Engineer: The target is nitrogen regulatory protein P-II from Alphaproteobacteria: MTDTGYRKIEILLDAPLVPRLVDIARQAGITGYTIFPTLGGAGQGGLWSEDLVAGADTKVLFWTVVSLDKAAALQDAVEPLLTAYGMVWVATAADVLRPGRF

The starting design is an 86-residue minibinder: SNRPLTREELIAALEKVLERYENGEDPDLQVTVAISKDGKDGGLEVKGDDFELDLVPLSQISNALNDFVQSAEDAREVIRIIREMQ

The predicted pose of the binder on its target:
């Protein structure tokens, strides 16, 4: 039995970068995604919180499930942003309800 | 809600989503769905305004089958599949 799996991709990013990430995802063929707010956290750049209402300090989580090919395309396209803007990328194995639609 | 939705609760939530699409009340409605492979535990996230639905974080669904619902036709197909799970 061959594993033709999917990937759940989670990207933590500054909220103003969301339109740019969405454009990149669309170009990679990604049609579905969810943006989750975050309450706050800590990282190499220090703390952040939703109570810091300047917008640029607010981080959100971009969440999608895609085929392996789309995950690779997205990873290649976002890699410069990961280094330039300190985005966090996590990819894990995932399963889907309707195969072939991701 | 602190717990996953049952299969029946998830179907009922998706039927409310379908009703919104069919009535034209929220054409931009987007829903992210998860259901465990055994069909017992469901999760649902809705983009937009408050729904009369229990939102369950997708991370609470172990061994999840995931999907996105973005139209009435998506909702109908996803509901049918979930009803037919064993």
């Amino acid at each position: 039995m061959t594993d033709t799996g999917y990937r759940k991709i989670e990207i933590l990013l500054d909220a103003p970068l969301v339109p740019r990430l969405v454009d990149i995802a669309r170009q990679a063929g990604i049609t579905g995604y969810t943006i989750f707010p975050t309450l706050g956290g800590a990282g190499q750049g220090g703390l952040w919180s939703e109570d810091l209402v300047a917008g640029a300090d607010t981080k959100v989580l971009f969440w999608t499930v895609v085929s392996l090919d789309k995950a690779a395309a997205l990873q290649d396209a976002v890699e410069p942003l990961l280094t330039a803007y300190g985005m966090v990328w996590v990819a894990t194995a995932a399963d889907v309800l309707r195969p072939g639609r991701f | 809600s602190n717990r996953p939705l049952t299969r029946e609760e998830l179907i009922a939530a998706l039927e409310k989503v379908l009703e919104r699409y069919e009535n034209g009340e929220d054409p931009d409605l987007q829903v992210t769905v998860a259901i465990s492979k055994d069909g017992k535990d469901g999760g649902l996230e809705v983009k937009g305004d408050d729904f009369e639905l229990d939102l369950v974080p997708l991370s609470q669904i172990s061994n999840a089958l995931n999907d996105f619902v973005q139209s009435a036709e998506d909702a109908r197909e996803v509901i049918r599949i979930i009803r037919e799970m064993q």

Where do they meet?

Analyst: The binder's first two strands lie by target T34, F36 and W63. Its third strand pairs with the backbone of target D95 and L97, and its second helix covers target L97 and R98. All structures and outcomes here are computed predictions, not measurements.

Engineer: The first step changes A to K at position 64 and D to I at position 67, in the third strand. A64 grazes target D95, while D67 rests against target L97, R98 and F102 and forms a salt bridge with that arginine. What happens?

Analyst: It ranks far worse than the start, which remains our reference, the best design so far. No reliable pose emerges. Losing the salt bridge is a plausible cause, though the lysine may contribute.

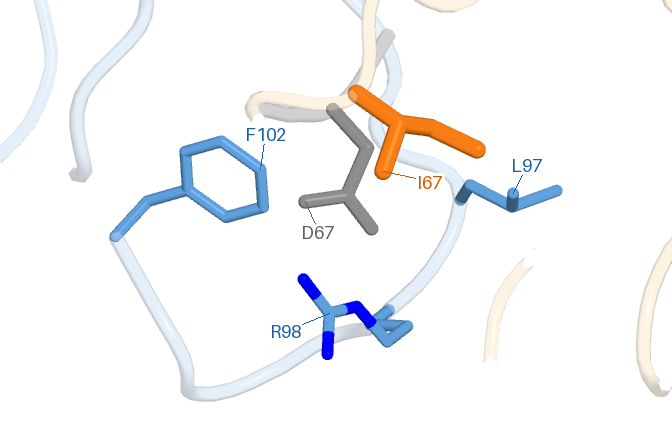
D to I at position 67, overlaid on the earlier pose, with the old side chain gray, the new one orange, and target L97, R98 and F102 blue. These views use one predicted model apiece and draw its polar contacts as dashes; the text follows the consensus of the predictions, so the two can differ.

Engineer: What about Q to R at position 30 and N to F at position 66? Q30, in the first strand, brushes target Y33. N66, in the third, touches target V65 and makes the backbone pairing.

Analyst: This ranks better and becomes the reference. F66 keeps the pairing and target V65, and adds target K8 and W63, while R30 still only brushes target Y33. The ring probably buries more nonpolar surface, but neither change is tested alone.

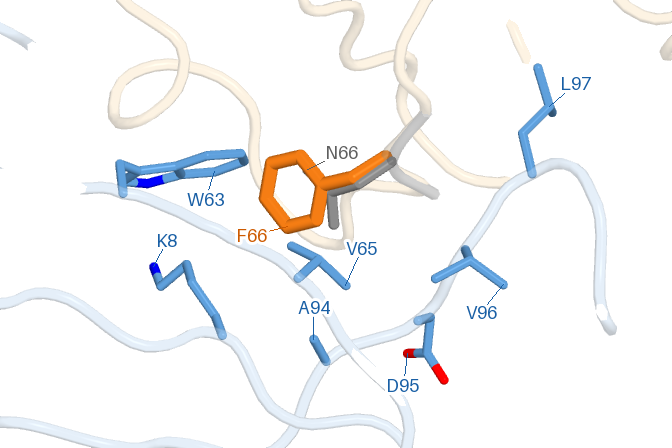
N to F at position 66, with target K8, W63, V65, D95 and L97.

Engineer: Next come K to A at position 47 and I to S at position 82. K47, in the second strand, hardly reaches target I35, and I82, in the second helix, leans on target L97.

Analyst: The pair is predicted to be very harmful, leaving the binder's placement uncertain. Serine may be too small and polar to cover target L97, although the alanine could share the blame.

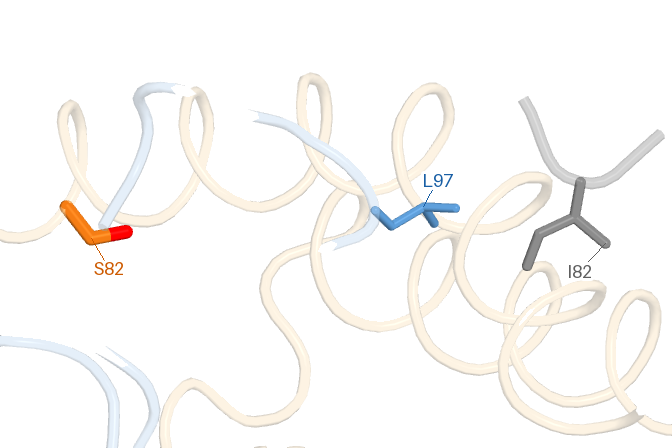
I to S at position 82, overlaid on the earlier pose beside target L97.

Engineer: And R to W at position 30, I to V at position 35 and F to W at position 66? Binder R30 and I35 skim target Y33 and L97 respectively, and F66 meets target K8, W63 and V65.

Analyst: That ranks worse. W30 lies against target G32 and V35 against target L97, but W66 lacks the target K8 contact, and binder I82 loses target L97. The new packing apparently fails to repay those losses.

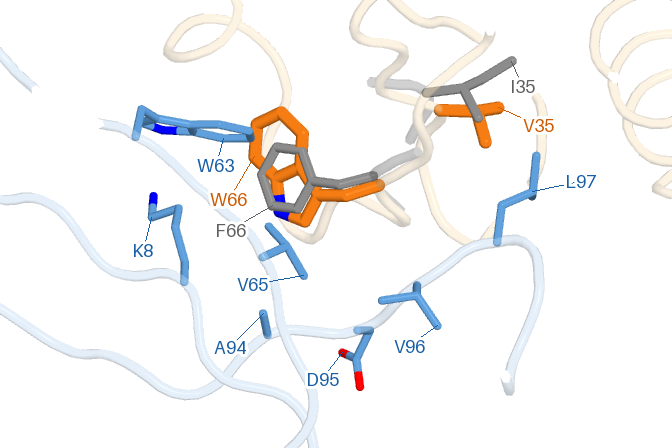
F to W at position 66 and I to V at position 35, with target K8, W63, V65 and L97.

Engineer: Take E to A at position 45, D to Y at position 67 and E to F at position 77. E45, in the second strand, touches target F36. D67 holds target R98 by both side chain and backbone, while helical E77 only grazes it.

Analyst: The variant ranks far worse, with no dependable pose. Removing two acids near that arginine may spoil the charge match, but the three effects cannot be separated.

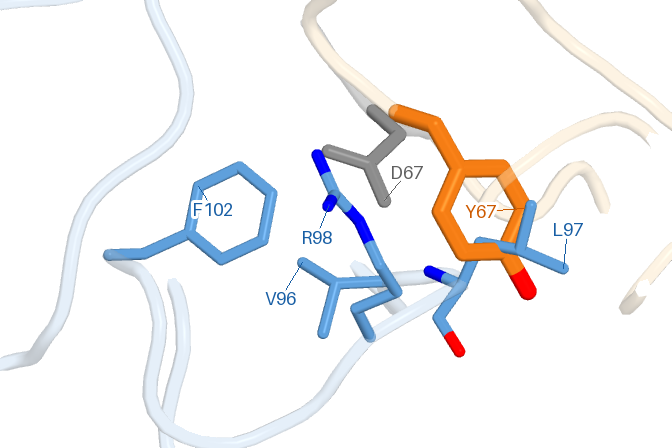
D to Y at position 67, overlaid on the earlier pose near target L97, R98 and F102.

Engineer: How about D to S at position 67 with F to L at position 68? Next to D67's salt bridge, F68 nestles among target G32, Y33, W63, T64 and F102.

Analyst: Together they are predicted to be very harmful, and the complex is too uncertain to read. Serine lacks the charge and leucine the broad ring, so either loss could matter.

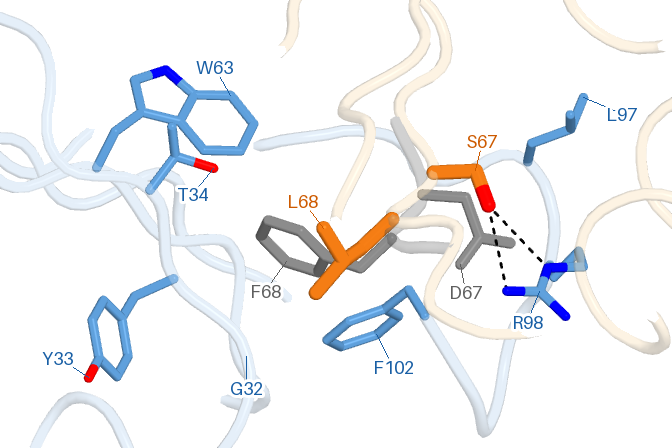
F to L at position 68 and D to S at position 67, with target Y33, W63, R98 and F102.

Engineer: This step has L to M at position 58 and D to L at position 67. L58 reaches target W63 from a loop, and D67 pairs with target R98.

Analyst: It ranks far worse and yields no trustworthy pose. Leucine resembles aspartate in shape but cannot form a salt bridge, which may explain it. Methionine's part is unknown.

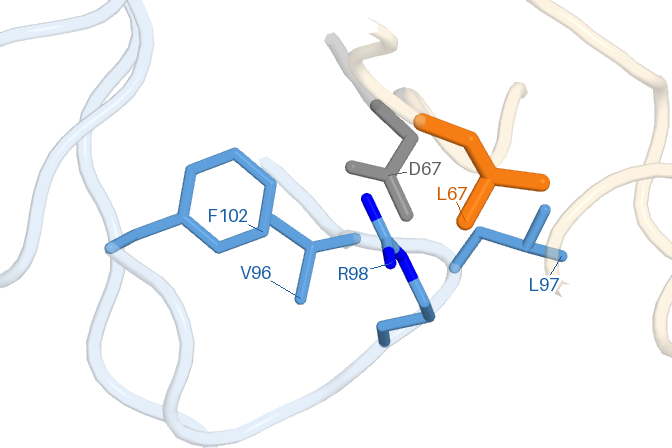
D to L at position 67, overlaid on the earlier pose by target L97, R98 and F102.

Engineer: What of K to N at position 37 and D to H at position 67? The binder's loop residue K37 forms a salt bridge with target D95, as D67 does with target R98.

Analyst: This also ranks far worse, without a credible pose. Every variant replacing D67 fares this way, suggesting that a small acid suits the spot, though each carries other changes too.

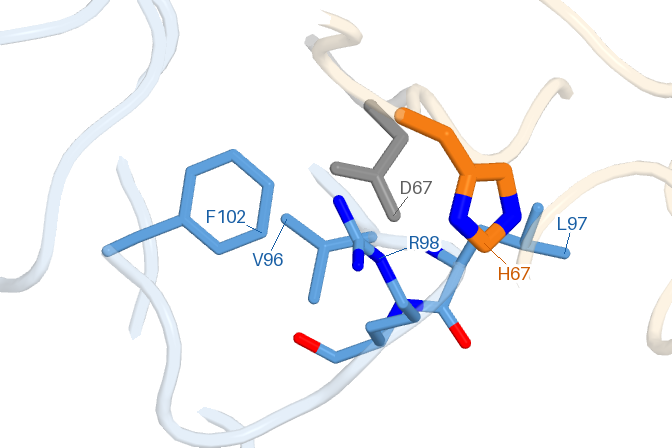
D to H at position 67, overlaid on the earlier pose with target L97, R98 and F102.

Engineer: In the second strand, consider E to W at position 45 and K to D at position 47. E45 lies against target F36, and K47 skims target I35.

Analyst: These are predicted to be helpful, and both enter the reference. W45 rests on target F36, D47 hydrogen-bonds to the backbone of target I35, and binder R30 gains a bond to the backbone of target Y33. Aromatic packing and the added bonds may both contribute.

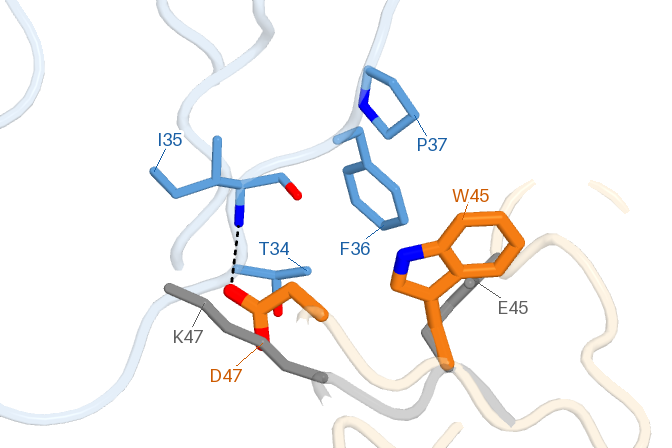
E to W at position 45 and K to D at position 47, with target I35 and F36.

Engineer: Now T to V at position 32 and S to K at position 62? T32, in the first strand, hydrogen-bonds to target T34 and touches target W63. S62 sits in a loop without lasting target contact.

Analyst: The combination is predicted to be harmless, ranking about level, so the reference stays. V32 fits against target T34 and W63, perhaps trading the hydrogen bond for nonpolar contact.

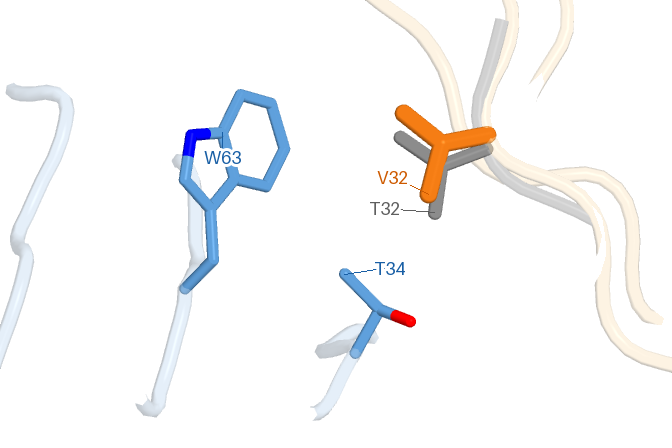
T to V at position 32, with target T34 and W63.

Engineer: Suppose T to V at position 32 comes with E to K at position 52 and L to N at position 55. Unlike T32, those loop residues have no steady hold on the target.

Analyst: That ranks better, and all three are carried forward. V32 packs as in the previous step, and neither loop residue engages the target. Binder R30 loses its bond to target Y33, and F66 its contact with target K8. The contacts do not explain the gain.

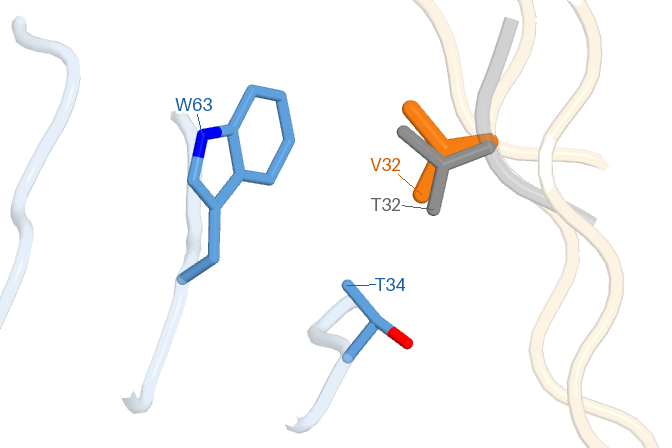
T to V at position 32, beside target T34 and W63.

Engineer: What follows from S to K at position 62 and R to E at position 80, in the second helix? Neither old residue consistently touches the target.

Analyst: The design ranks worse. Neither new residue engages the target, and binder E77 gains a salt bridge with target R101, so the contacts leave the decline unexplained.

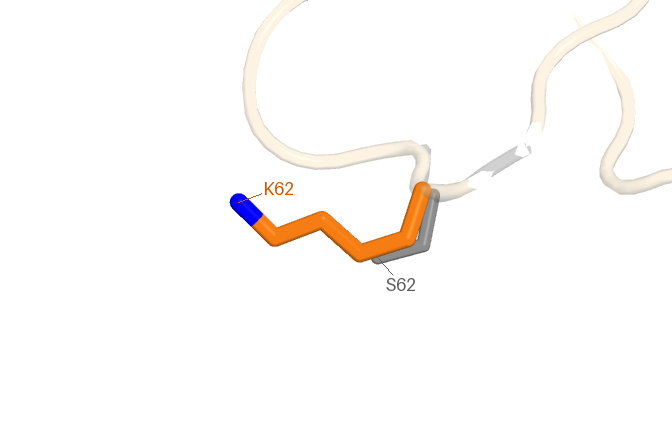
S to K at position 62, with no target residue close enough to draw.

Engineer: And D to T at position 41, in the second strand, with S to K at position 62? D41 also lacks a regular target partner.

Analyst: This pair is predicted to be harmful, still without steady target contact at either position. K62 is common to this decline and the previous one, making it a suspect with no visible mechanism.

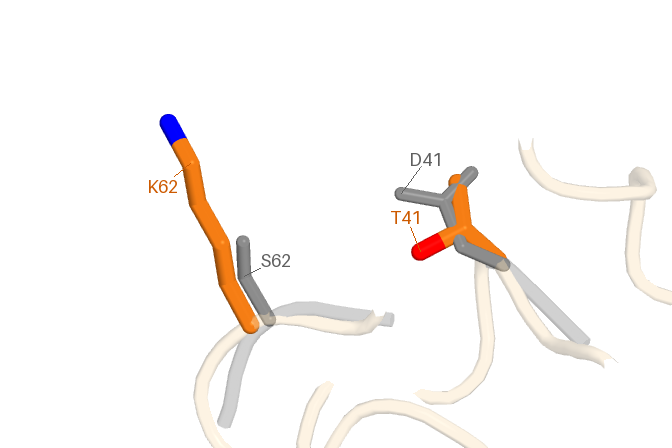
D to T at position 41 and S to K at position 62, with no target residue in drawing range.

Engineer: Next are A to S at position 64 and Q to D at position 70. A64 grazes target D95, while Q70, in a loop, packs against target T31 and hydrogen-bonds to its side chain and backbone.

Analyst: The result ranks far worse. S64 grazes the same residue, but D70 lets go of target T31, and binder F68 loses a contact with target V65. Aspartate is probably too short, and its side chain cannot donate hydrogen bonds as glutamine's does.

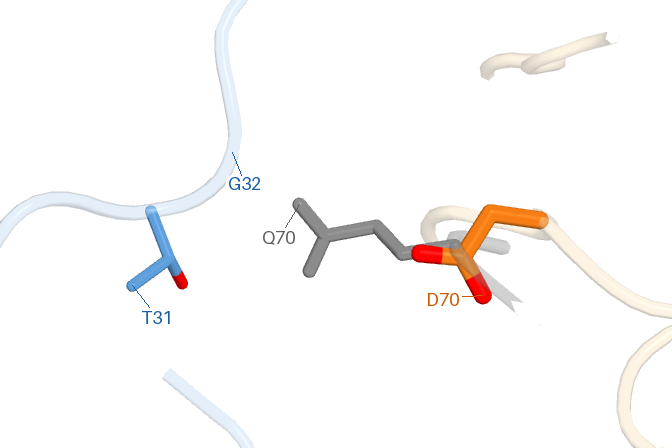
Q to D at position 70, with target T31 and G32.

Engineer: How do D to T at position 41, S to T at position 71 and R to E at position 80 fare? None, including the loop residue S71, starts with steady target contact.

Analyst: They rank about the same and are not kept. The new residues stay unengaged, though binder D74 gains packing with target R98 and E77 bridges to target R101. With T41 and E80 tolerated here, suspicion of K62 grows.

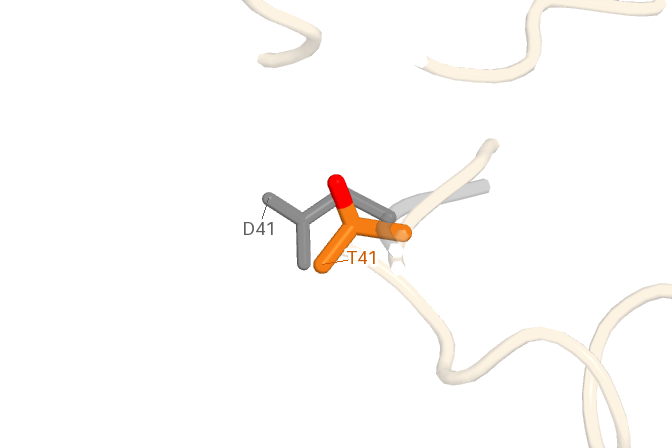
D to T at position 41, with no target residue near enough to show.

Engineer: What about V to F at position 32 and F to I at position 66? V32 touches target T34 and W63, and F66 touches target W63 and V65.

Analyst: These are predicted to be very harmful. F32 meets target G32, Y33 and W63, while I66 keeps the backbone pairing but loses target W63. Binder F68 loses target Y33 and W63, and D67 loses target F102. The new ring may crowd F68, while isoleucine covers less surface.

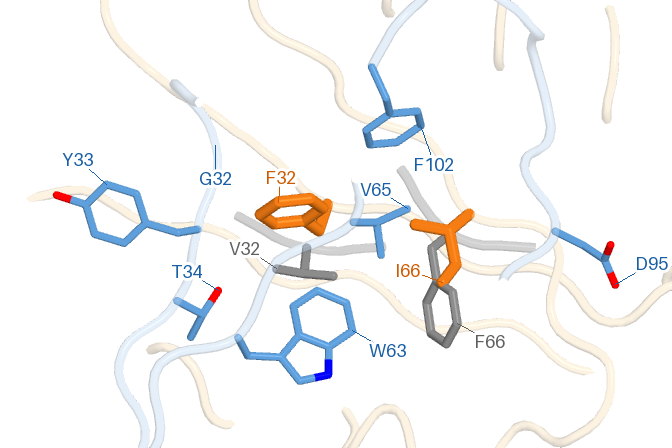
F to I at position 66 and V to F at position 32, with target Y33, T34, W63 and V65.

Engineer: Consider K to W at position 37 and F to N at position 68. K37 pairs with target D95, and F68 sits among target residues including Y33, W63 and F102.

Analyst: That ranks far worse. W37 finds no stable partner, and N68 keeps only target W63 and the backbone bond to target R98. Contacts gained elsewhere seemingly cannot replace a salt bridge and a well-packed ring.

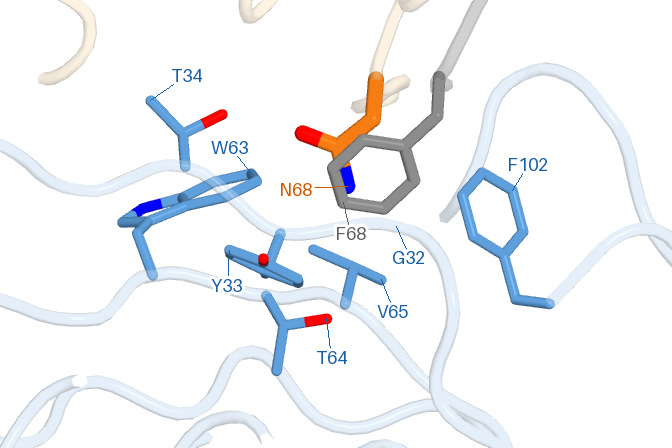
F to N at position 68, with target G32, Y33, W63, V65 and F102.

Engineer: And R to Q at position 30 with W to S at position 45? R30 now rests on target Y33 and T34, and W45 on target F36.

Analyst: It ranks worse. Q30 bonds to the backbone of target Y33 and S45 still touches target F36, but binder L58 loses its contact with that ring. Thinner coverage of target F36 is a possible cause, though neither change is isolated.

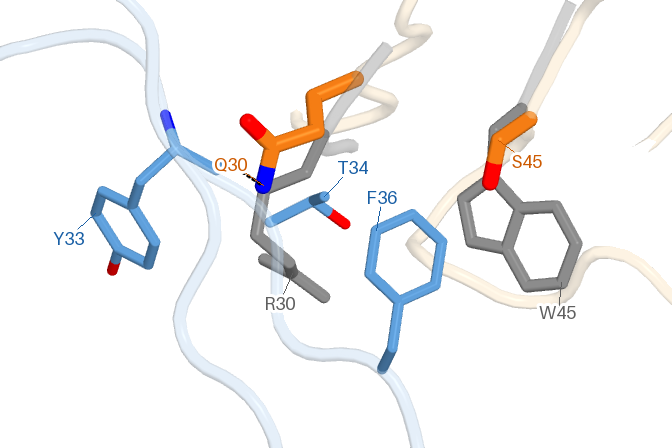
R to Q at position 30 and W to S at position 45, with target Y33, T34 and F36.

Engineer: Which design is best overall?

Analyst: The reference carrying R30, V32, W45, D47, K52, N55 and F66. It ranks far better than the start, with a confidently predicted interface: SNRPLTREELIAALEKVLERYENGEDPDLRVVVAISKDGKDGGLWVDGDDFKLDNVPLSQISNALFDFVQSAEDAREVIRIIREMQ

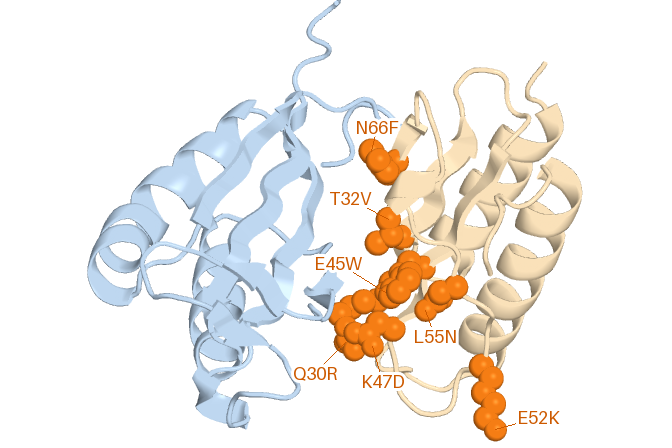
The final complex, with the target pale blue, the binder pale orange, and side chains that differ from the start as orange spheres.

Engineer: So what does this target want from a binder?

Analyst: The predictions favor a strand paired with the backbone of target D95 and L97. It carries phenylalanine at position 66 against target W63 and V65, aspartate at 67 for target R98, and phenylalanine at 68 among the target's aromatic rings. Around it, they favor a compact residue at 32, tryptophan at 45 over target F36, glutamine at 70 for target T31, and lysine at 37 for target D95. The helix supplies nonpolar side chains at 78, 81 and 82 over target L97, and an acid at 74 for target R98 and R101.

Because the changes come in groups, these individual preferences are inferences. The predictions argue against replacing binder D67 or F68, shortening the side chains at 45, 70 or 82, and placing a large ring at 32, tryptophan or isoleucine at 66, or possibly lysine at 62.